Nanobody design against a bacterial HTH cro/C1-type domain-containing protein

Target sequence: MNYSYTTRNITYMQQKTYDNSIKFGKRVKELRLKSCKSLNNFVMTRGGLSTATWSRIENGVNDIKLSTIIKVAALLNISVGQLMKDIDFDYSIDE

Starting nanobody, numbered sequentially rather than by an antibody scheme: DVQLQASGGGSVQAGGSLRLSCVASQNILSFLAVGWYRQVPGSQRERVALIVDENTFYAGSVEGRFTISRDNAKNSIYLQMNNLKPEDSAVYYCRALGKRAYWGQGTQVTVSS

Modelled complex:
Amino acid sequence: MNYSYTTRNITYMQQKTYDNSIKFGKRVKELRLKSCKSLNNFVMTRGGLSTATWSRIENGVNDIKLSTIIKVAALLNISVGQLMKDIDFDYSIDE
Amino acid sequence: DVQLQASGGGSVQAGGSLRLSCVASQNILSFLAVGWYRQVPGSQRERVALIVDENTFYAGSVEGRFTISRDNAKNSIYLQMNNLKPEDSAVYYCRALGKRAYWGQGTQVTVSS
């Protein structure tokens, strides 16, 4: 059902990174739901990542590595380009 | 275009409770994420609690004591703060993430030892 998670403290300076992770996670969830409504069933049939890891990706709780993006695309059976399509990222650069 | 109005701050003794409210000017279900942040003078804002879809996330320092919730009919986001400690004293801000991030004004929480 619904899950409650403890996360690391997130500073204001890290906000944009996690905002973009949330946006990416929404896209991942959208595509996964088109394939399989149940996260547990999706993970059981596709393997590769745990249910907890998928949930964290879909909820954008962590910054995401390129290797993870590629693995997500592979497990969804799409290209990285298709995975990233139409995501409204915040492109502003924080120094 | 999006306004967030935070309220419910105040002064309490350690061990006490407060409930913060934040009313949004649009349907809160339209946001990708909603949450509460806090700032102690001289420090940066830190994320306290977050809702993404049906899931909630908390900073370790407030886990088990604070509960974030929302009431879609009232376009409101709440933070129930129990067993308050002096280190919880801060200005609390609600935040909503849509195409961009929107911040409410702060509400002061002061916990006396």

All structures and binding effects described here were predicted by computation, and none was measured in a laboratory.

Trial 1. D53Q, F57M and A101L were made in the starting design, the first parent. Binder Asp53 had formed salt bridges with target Lys26 and Lys29, Phe57 had rested against target Tyr5, Asn59 and Val61, and Ala101 had grazed target Asp19. Relative to the parent, the substitutions weakened the predicted association. The variant could not be placed reliably on the target. Removing a charge beside the lysines may have hurt, but no substitution was isolated.

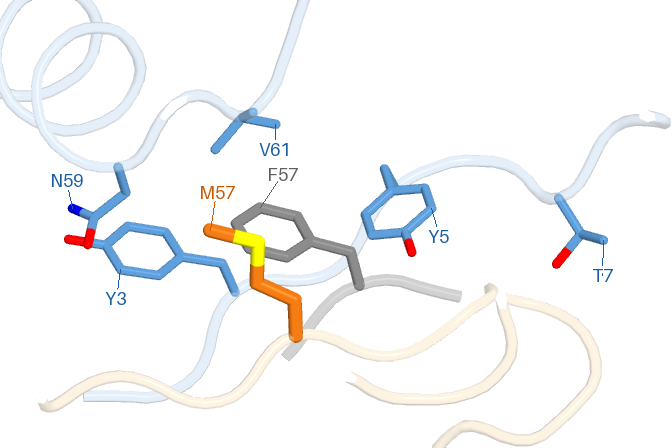
F57M beside target Tyr5, Asn59 and Val61, with the old side chain gray, the new one orange and target residues blue. The close-ups each come from a single predicted structure, whose polar contacts are dashed; the text follows the consensus of the predictions, so the two can differ.

Trial 2. V52L and D53E lengthened adjacent CDR2 side chains. Val52 had packed against target Asn59, and Asp53 had paired with target Lys26 and Lys29. Binding was computed to be weaker than the parent's. Leu52 additionally reached target Ile22, but Glu53 paired only with Lys29, and binder Ala33 lost its own contact with Ile22. Since the charge was preserved, the longer side chains may have fitted less well.

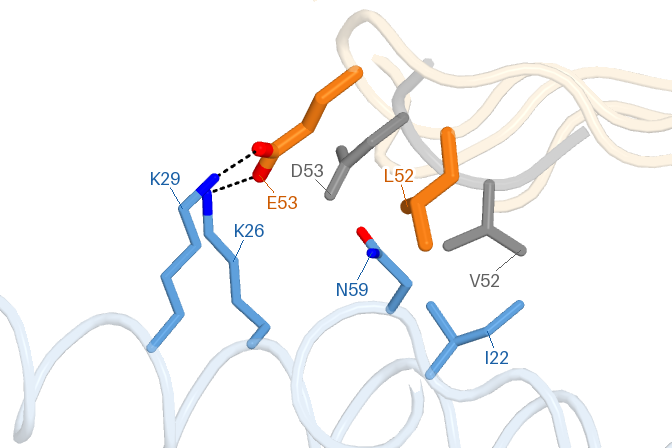
V52L and D53E with target Ile22, Lys26, Lys29 and Asn59.

Trial 3. E54Y and T56L replaced a glutamate paired with target Lys29 and a threonine that brushed target Tyr3. The variant was expected to bind about as tightly as the parent, which was kept. Both new residues made backbone hydrogen bonds with the target strand at Tyr3, and Leu56 also did so at Tyr5. The Lys29 pairing at position 54 disappeared, as did that of binder Asp53 with target Lys26, so gains and losses plausibly cancelled.

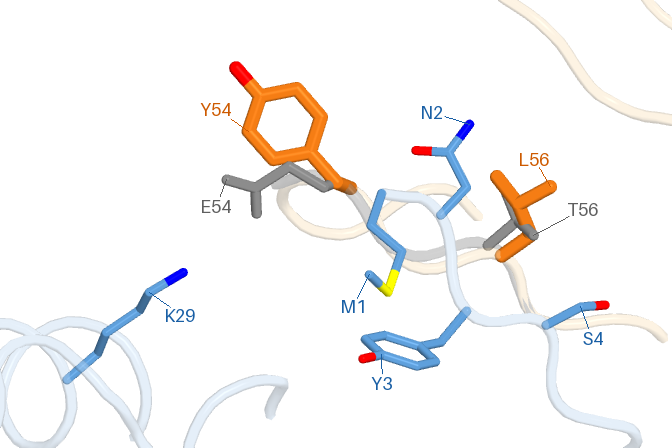
E54Y and T56L near target Tyr3, Ser4 and Lys29.

Trial 4. E54T and F57Y changed the same glutamate and the ring lying against target Tyr5, Asn59 and Val61. They left the modelled association essentially unaltered and were not adopted. Tyr57 kept the ring's contacts, reached target Thr7 and hydrogen-bonded to Asn59, while Thr54 only skimmed the target's N-terminus. Binder Glu54 had now been replaced twice without net cost, suggesting that its salt bridge was dispensable or readily compensated.

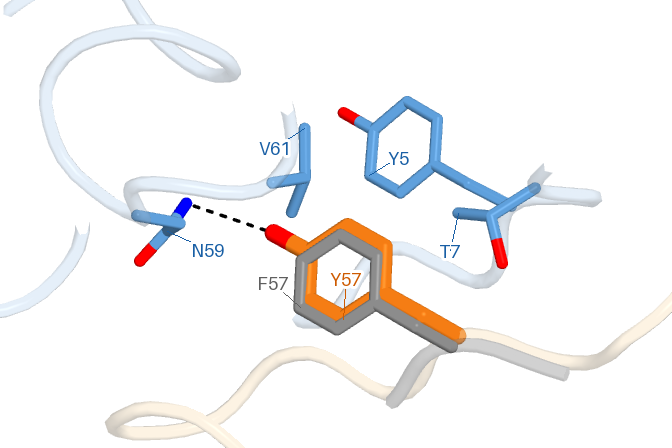
F57Y among target Tyr5, Thr7, Asn59 and Val61.

Trial 5. V52T and A59T placed hydroxyls where Val52 had packed against target Asn59 and Ala59 had lightly touched target Thr7. Predicted binding was weaker than that of the parent. Thr52 hydrogen-bonded to Asn59, Thr59 found no lasting partner, and the binder shifted, losing the backbone hydrogen bond from its Leu32 to target Lys26. The new polar contact may not have repaid the cost of stripping water from a hydroxyl, although either substitution could have been responsible.

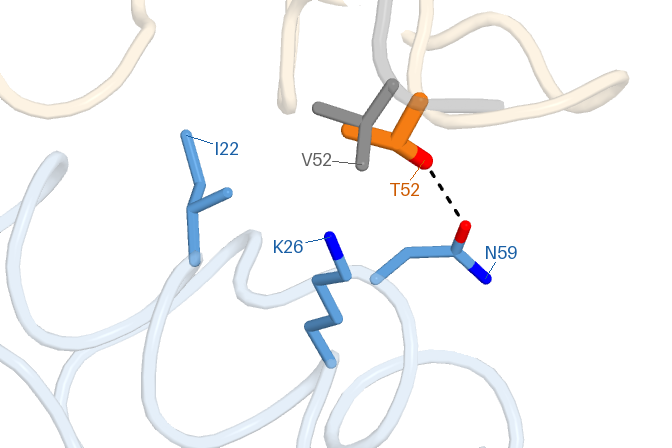
V52T with target Ile22, Lys26 and Asn59.

Trial 6. Y58V and R95K altered a tyrosine whose backbone paired with target Tyr5 and an arginine salt-bridged to target Asp19. The variant was expected to bind more tightly than the parent, and it became the new parent. Lys95 kept the salt bridge, Val58 had no persistent contact, and binder Tyr37 lost its hydrogen bond to target Gln15. These contacts did not explain the gain.

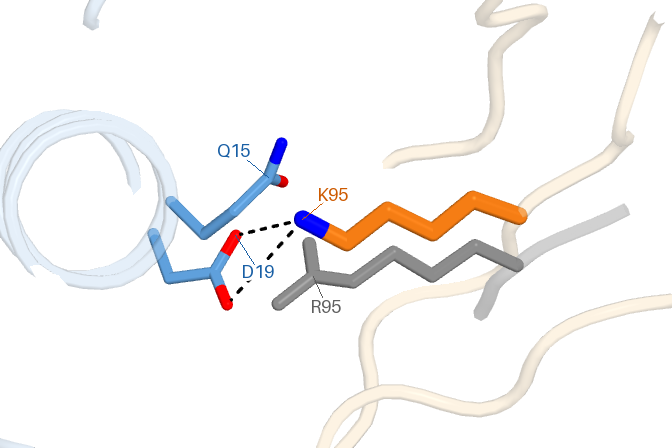
R95K beside target Gln15 and Asp19.

Trial 7. L32T, V52Y and K99Y involved every CDR. Leu32 had lain against target Lys23 and Lys26, Val52 had met target Asn59, and the Lys99 backbone had hydrogen-bonded to Lys23. The substitutions greatly weakened the predicted association, and no dependable binding arrangement emerged. Threonine may have covered the lysines' hydrocarbon stems poorly, or either tyrosine may have crowded its site.

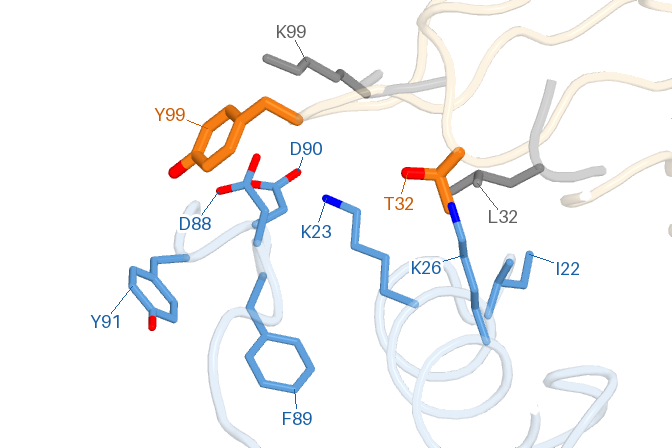
L32T and K99Y with target Ile22, Lys23, Lys26 and Asp88.

Trial 8. L32F, N55R and G98Y each added bulk. Leu32 had contacted target Lys23 and Lys26, Asn55 had hydrogen-bonded to target Asn59, and Gly98 had just reached Lys23. Computed binding was far weaker than the parent's. The complex was too uncertain for contacts to be read. An arginine near a lysine-rich surface and a ring replacing a flexible glycine were both possible liabilities.

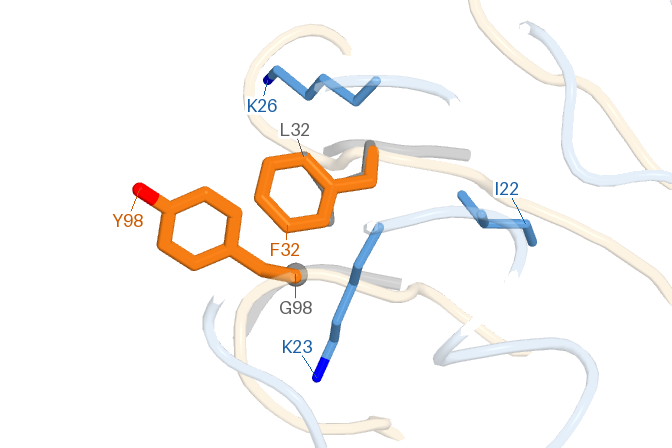
L32F and G98Y near target Ile22, Lys23 and Lys26.

Trial 9. V52P alone replaced the valine resting against target Asn59. The variant was expected to bind more weakly than the parent. Pro52 kept that packing and gained a backbone hydrogen bond to target Lys26. However, binder Asp53, Asn55 and Lys99 lost their polar contacts with target Lys26, Asn59 and Lys23, respectively. Proline's constrained backbone probably reshaped CDR2 and disturbed how the binder sat.

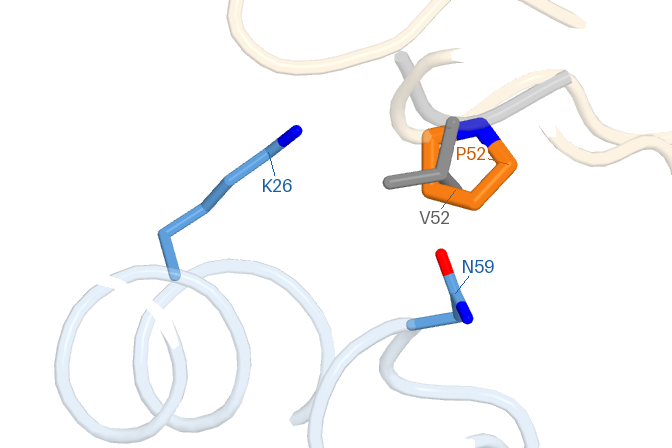
V52P beside target Lys26 and Asn59.

Trial 10. K99F exchanged the CDR3 lysine, whose backbone had hydrogen-bonded to target Lys23, for an aromatic residue. Relative to the parent, it weakened the modelled association. Phe99 lost that bond and made only glancing contact with target Lys23 and Asp88. A nonpolar ring probably suited this charged patch poorly and displaced the loop's backbone.

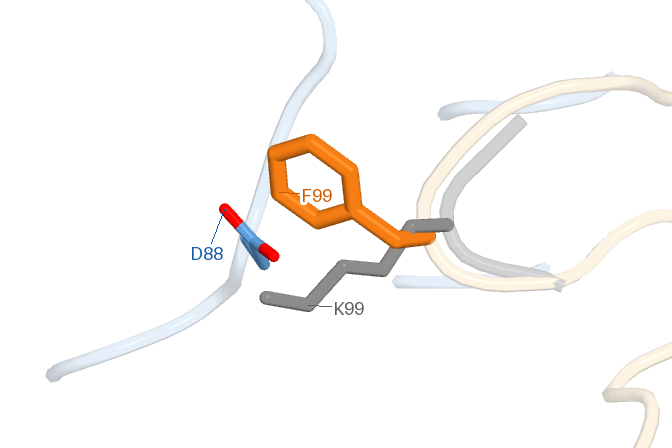
K99F beside target Asp88.

Trial 11. L32Y, F57M and G98T were combined. In the parent, Leu32 had lain against target Lys23 and Lys26, Phe57 had covered target Asn59 and Val61, and Gly98 had grazed Lys23. Predicted binding was stronger than the parent's, and all three were carried forward. Tyr32 kept the lysine packing and hydrogen-bonded to target Asp88, Met57 lay against target Tyr5, Thr7 and Val61, and the Thr98 backbone bonded to Lys23. The binder shifted, and its framework residues Gln44 and Arg45 formed hydrogen bonds with the backbone of target Met13 and Tyr12. The broader interface may have supplied the gain, but the credit belonged to the set, particularly as F57M had also featured in trial 1.

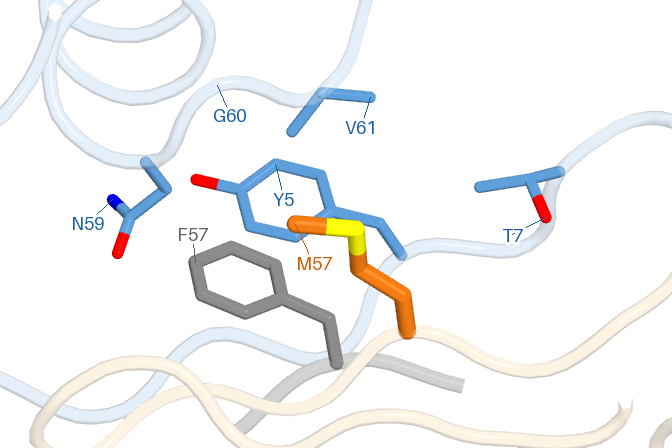
F57M among target Tyr5, Thr7, Asn59 and Val61.

Trial 12. Y32A, M57F and V58Y trimmed position 32 and restored the starting residues at 57 and 58. Tyr32 had engaged target Lys23, Lys26 and Asp88, while the Met57 side chain and Val58 backbone had both met target Tyr5 and Thr7. The variant was expected to bind far more weakly than the parent. Ala32 and Tyr58 made no lasting contact, Phe57 returned to target Asn59 and Val61, and the binder moved, losing its Gln44 and Arg45 bonds. This suggested that the framework contacts depended on how the loops seated the binder.

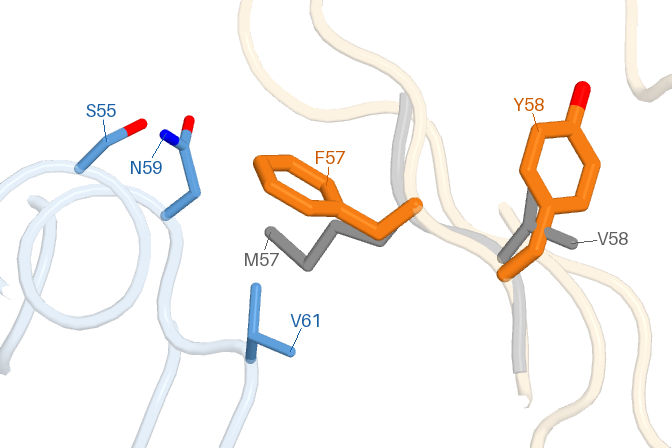
M57F and V58Y near target Ser55, Asn59 and Val61, with the old binder overlaid on the new pose.

Trial 13. A101V slightly enlarged a CDR3 residue at the fringe of target Gln15 and Asp19. It strengthened the predicted association and was carried forward. Val101 itself only brushed Asp19, while binder Ala33 regained its packing against target Ile22 and binder Lys99 lost a salt bridge to target Asp88. Direct contacts did not account for the result; the branched side chain may have steadied the loop.

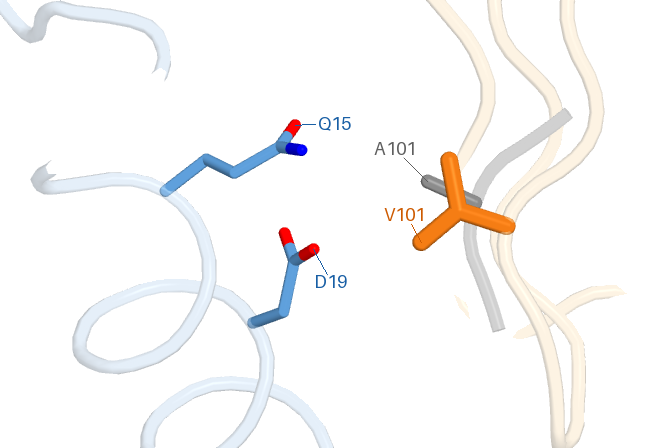
A101V beside target Gln15 and Asp19.

Trial 14. L29E put a negative charge at a CDR1 position with no stable target contact. Modelled binding was on par with that of the parent, which was retained. Glu29 also found no partner, presumably lying too far from the target's lysines for its charge to matter.

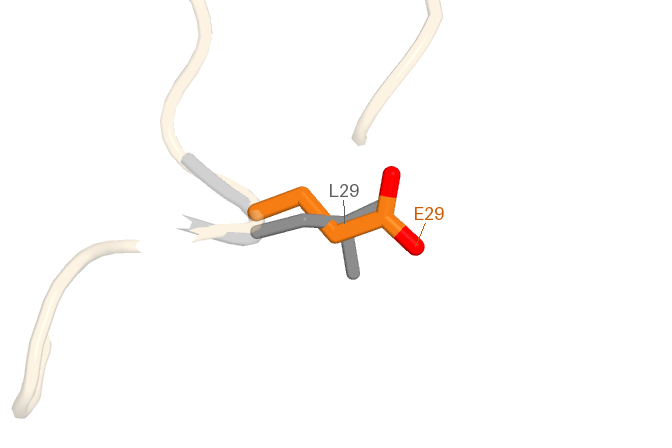
L29E, with no target residue close enough to be drawn.

Trial 15. F31G and K95L removed a ring that skimmed target Lys26 and a lysine that bonded to target Gln15 and Asp19. Compared with the parent, the variant was expected to bind much more weakly, and it had no reliable placement. Leucine could supply neither the hydrogen bond nor the salt bridge, which was a likely cause, although glycine might also have loosened CDR1.

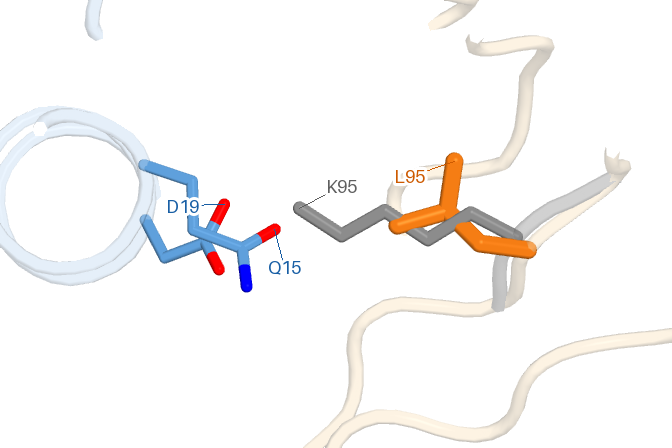
K95L near target Gln15 and Asp19, with the variant overlaid on the parent's pose.

Trial 16. S30L and F31M changed a serine without lasting target contact and the ring at the edge of target Lys26. They did not appreciably alter the predicted association, and the parent stayed. Neither new residue engaged the target consistently. The ring at binder position 31 thus seemed dispensable, pointing to the loss of Lys95 or the flexibility of glycine as the trouble in trial 15.

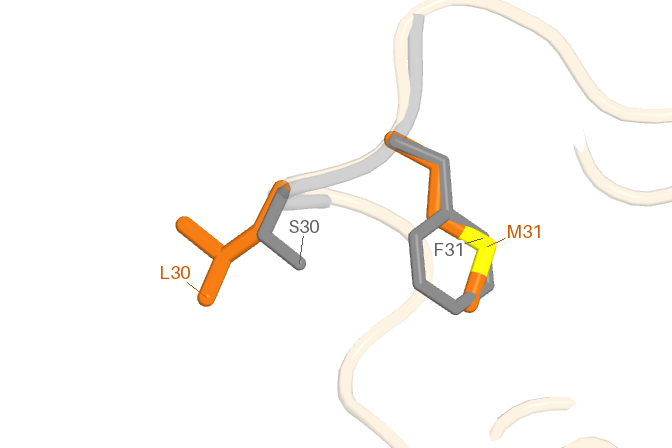
S30L and F31M, with no target residue near enough to be shown.

The best design came from trial 13. It carried L32Y, F57M, Y58V, R95K, G98T and A101V, had a confidently modelled interface, and was predicted to bind far better than the starting nanobody.

Final sequence: DVQLQASGGGSVQAGGSLRLSCVASQNILSFYAVGWYRQVPGSQRERVALIVDENTMVAGSVEGRFTISRDNAKNSIYLQMNNLKPEDSAVYYCKALTKRVYWGQGTQVTVSS

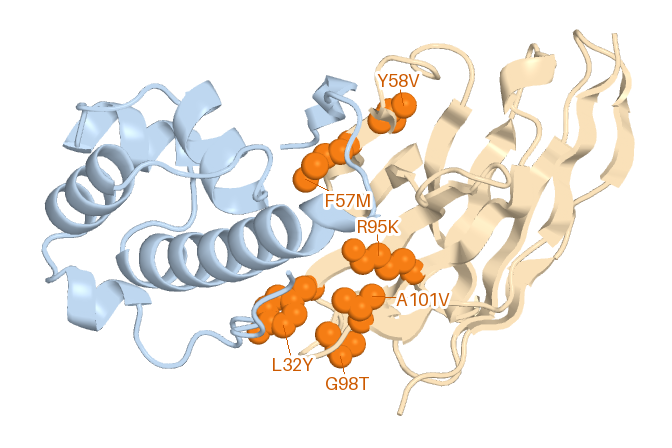
The final complex, with the target pale blue, the binder pale orange and side chains that differ from the start as orange spheres.

Along the target's helical face, the predictions favored complementary charges flanked by packing. Binder Lys95 met target Asp19 and Gln15, and binder Asp53 met target Lys26 and Lys29. Nonpolar Ala33, Val52 and Leu97 of the binder gathered around target Ile22. Tyrosine at binder position 32 offered both a ring for target Lys23 and Lys26 and a hydrogen bond for target Asp88. In CDR3, the backbones of Thr98 and Lys99 held target Lys23, and Val101 was the only substitution predicted to help on its own.

Along the target's N-terminal strand and the following stretch, the predictions favored backbone pairing: binder Thr56, Val58 and Gly60 with target Tyr3, Tyr5 and Thr7, and framework Arg45 and Arg47 with target Tyr12 and Ile10. This arrangement came with a flexible, nonpolar Met57 and a small, polar Asn55 on the binder, both contacting target Asn59.

The predictions argued against proline at binder position 52 and phenylalanine at 99. With less certainty, because the substitutions came in groups, they also disfavored larger or polar residues at 52, replacing Asp53, small residues at 32, bulky ones at 55 or 98, and losing the charge at 95. Changes at 29, 30 and 54, and methionine at 31, were tolerated but brought no predicted gain.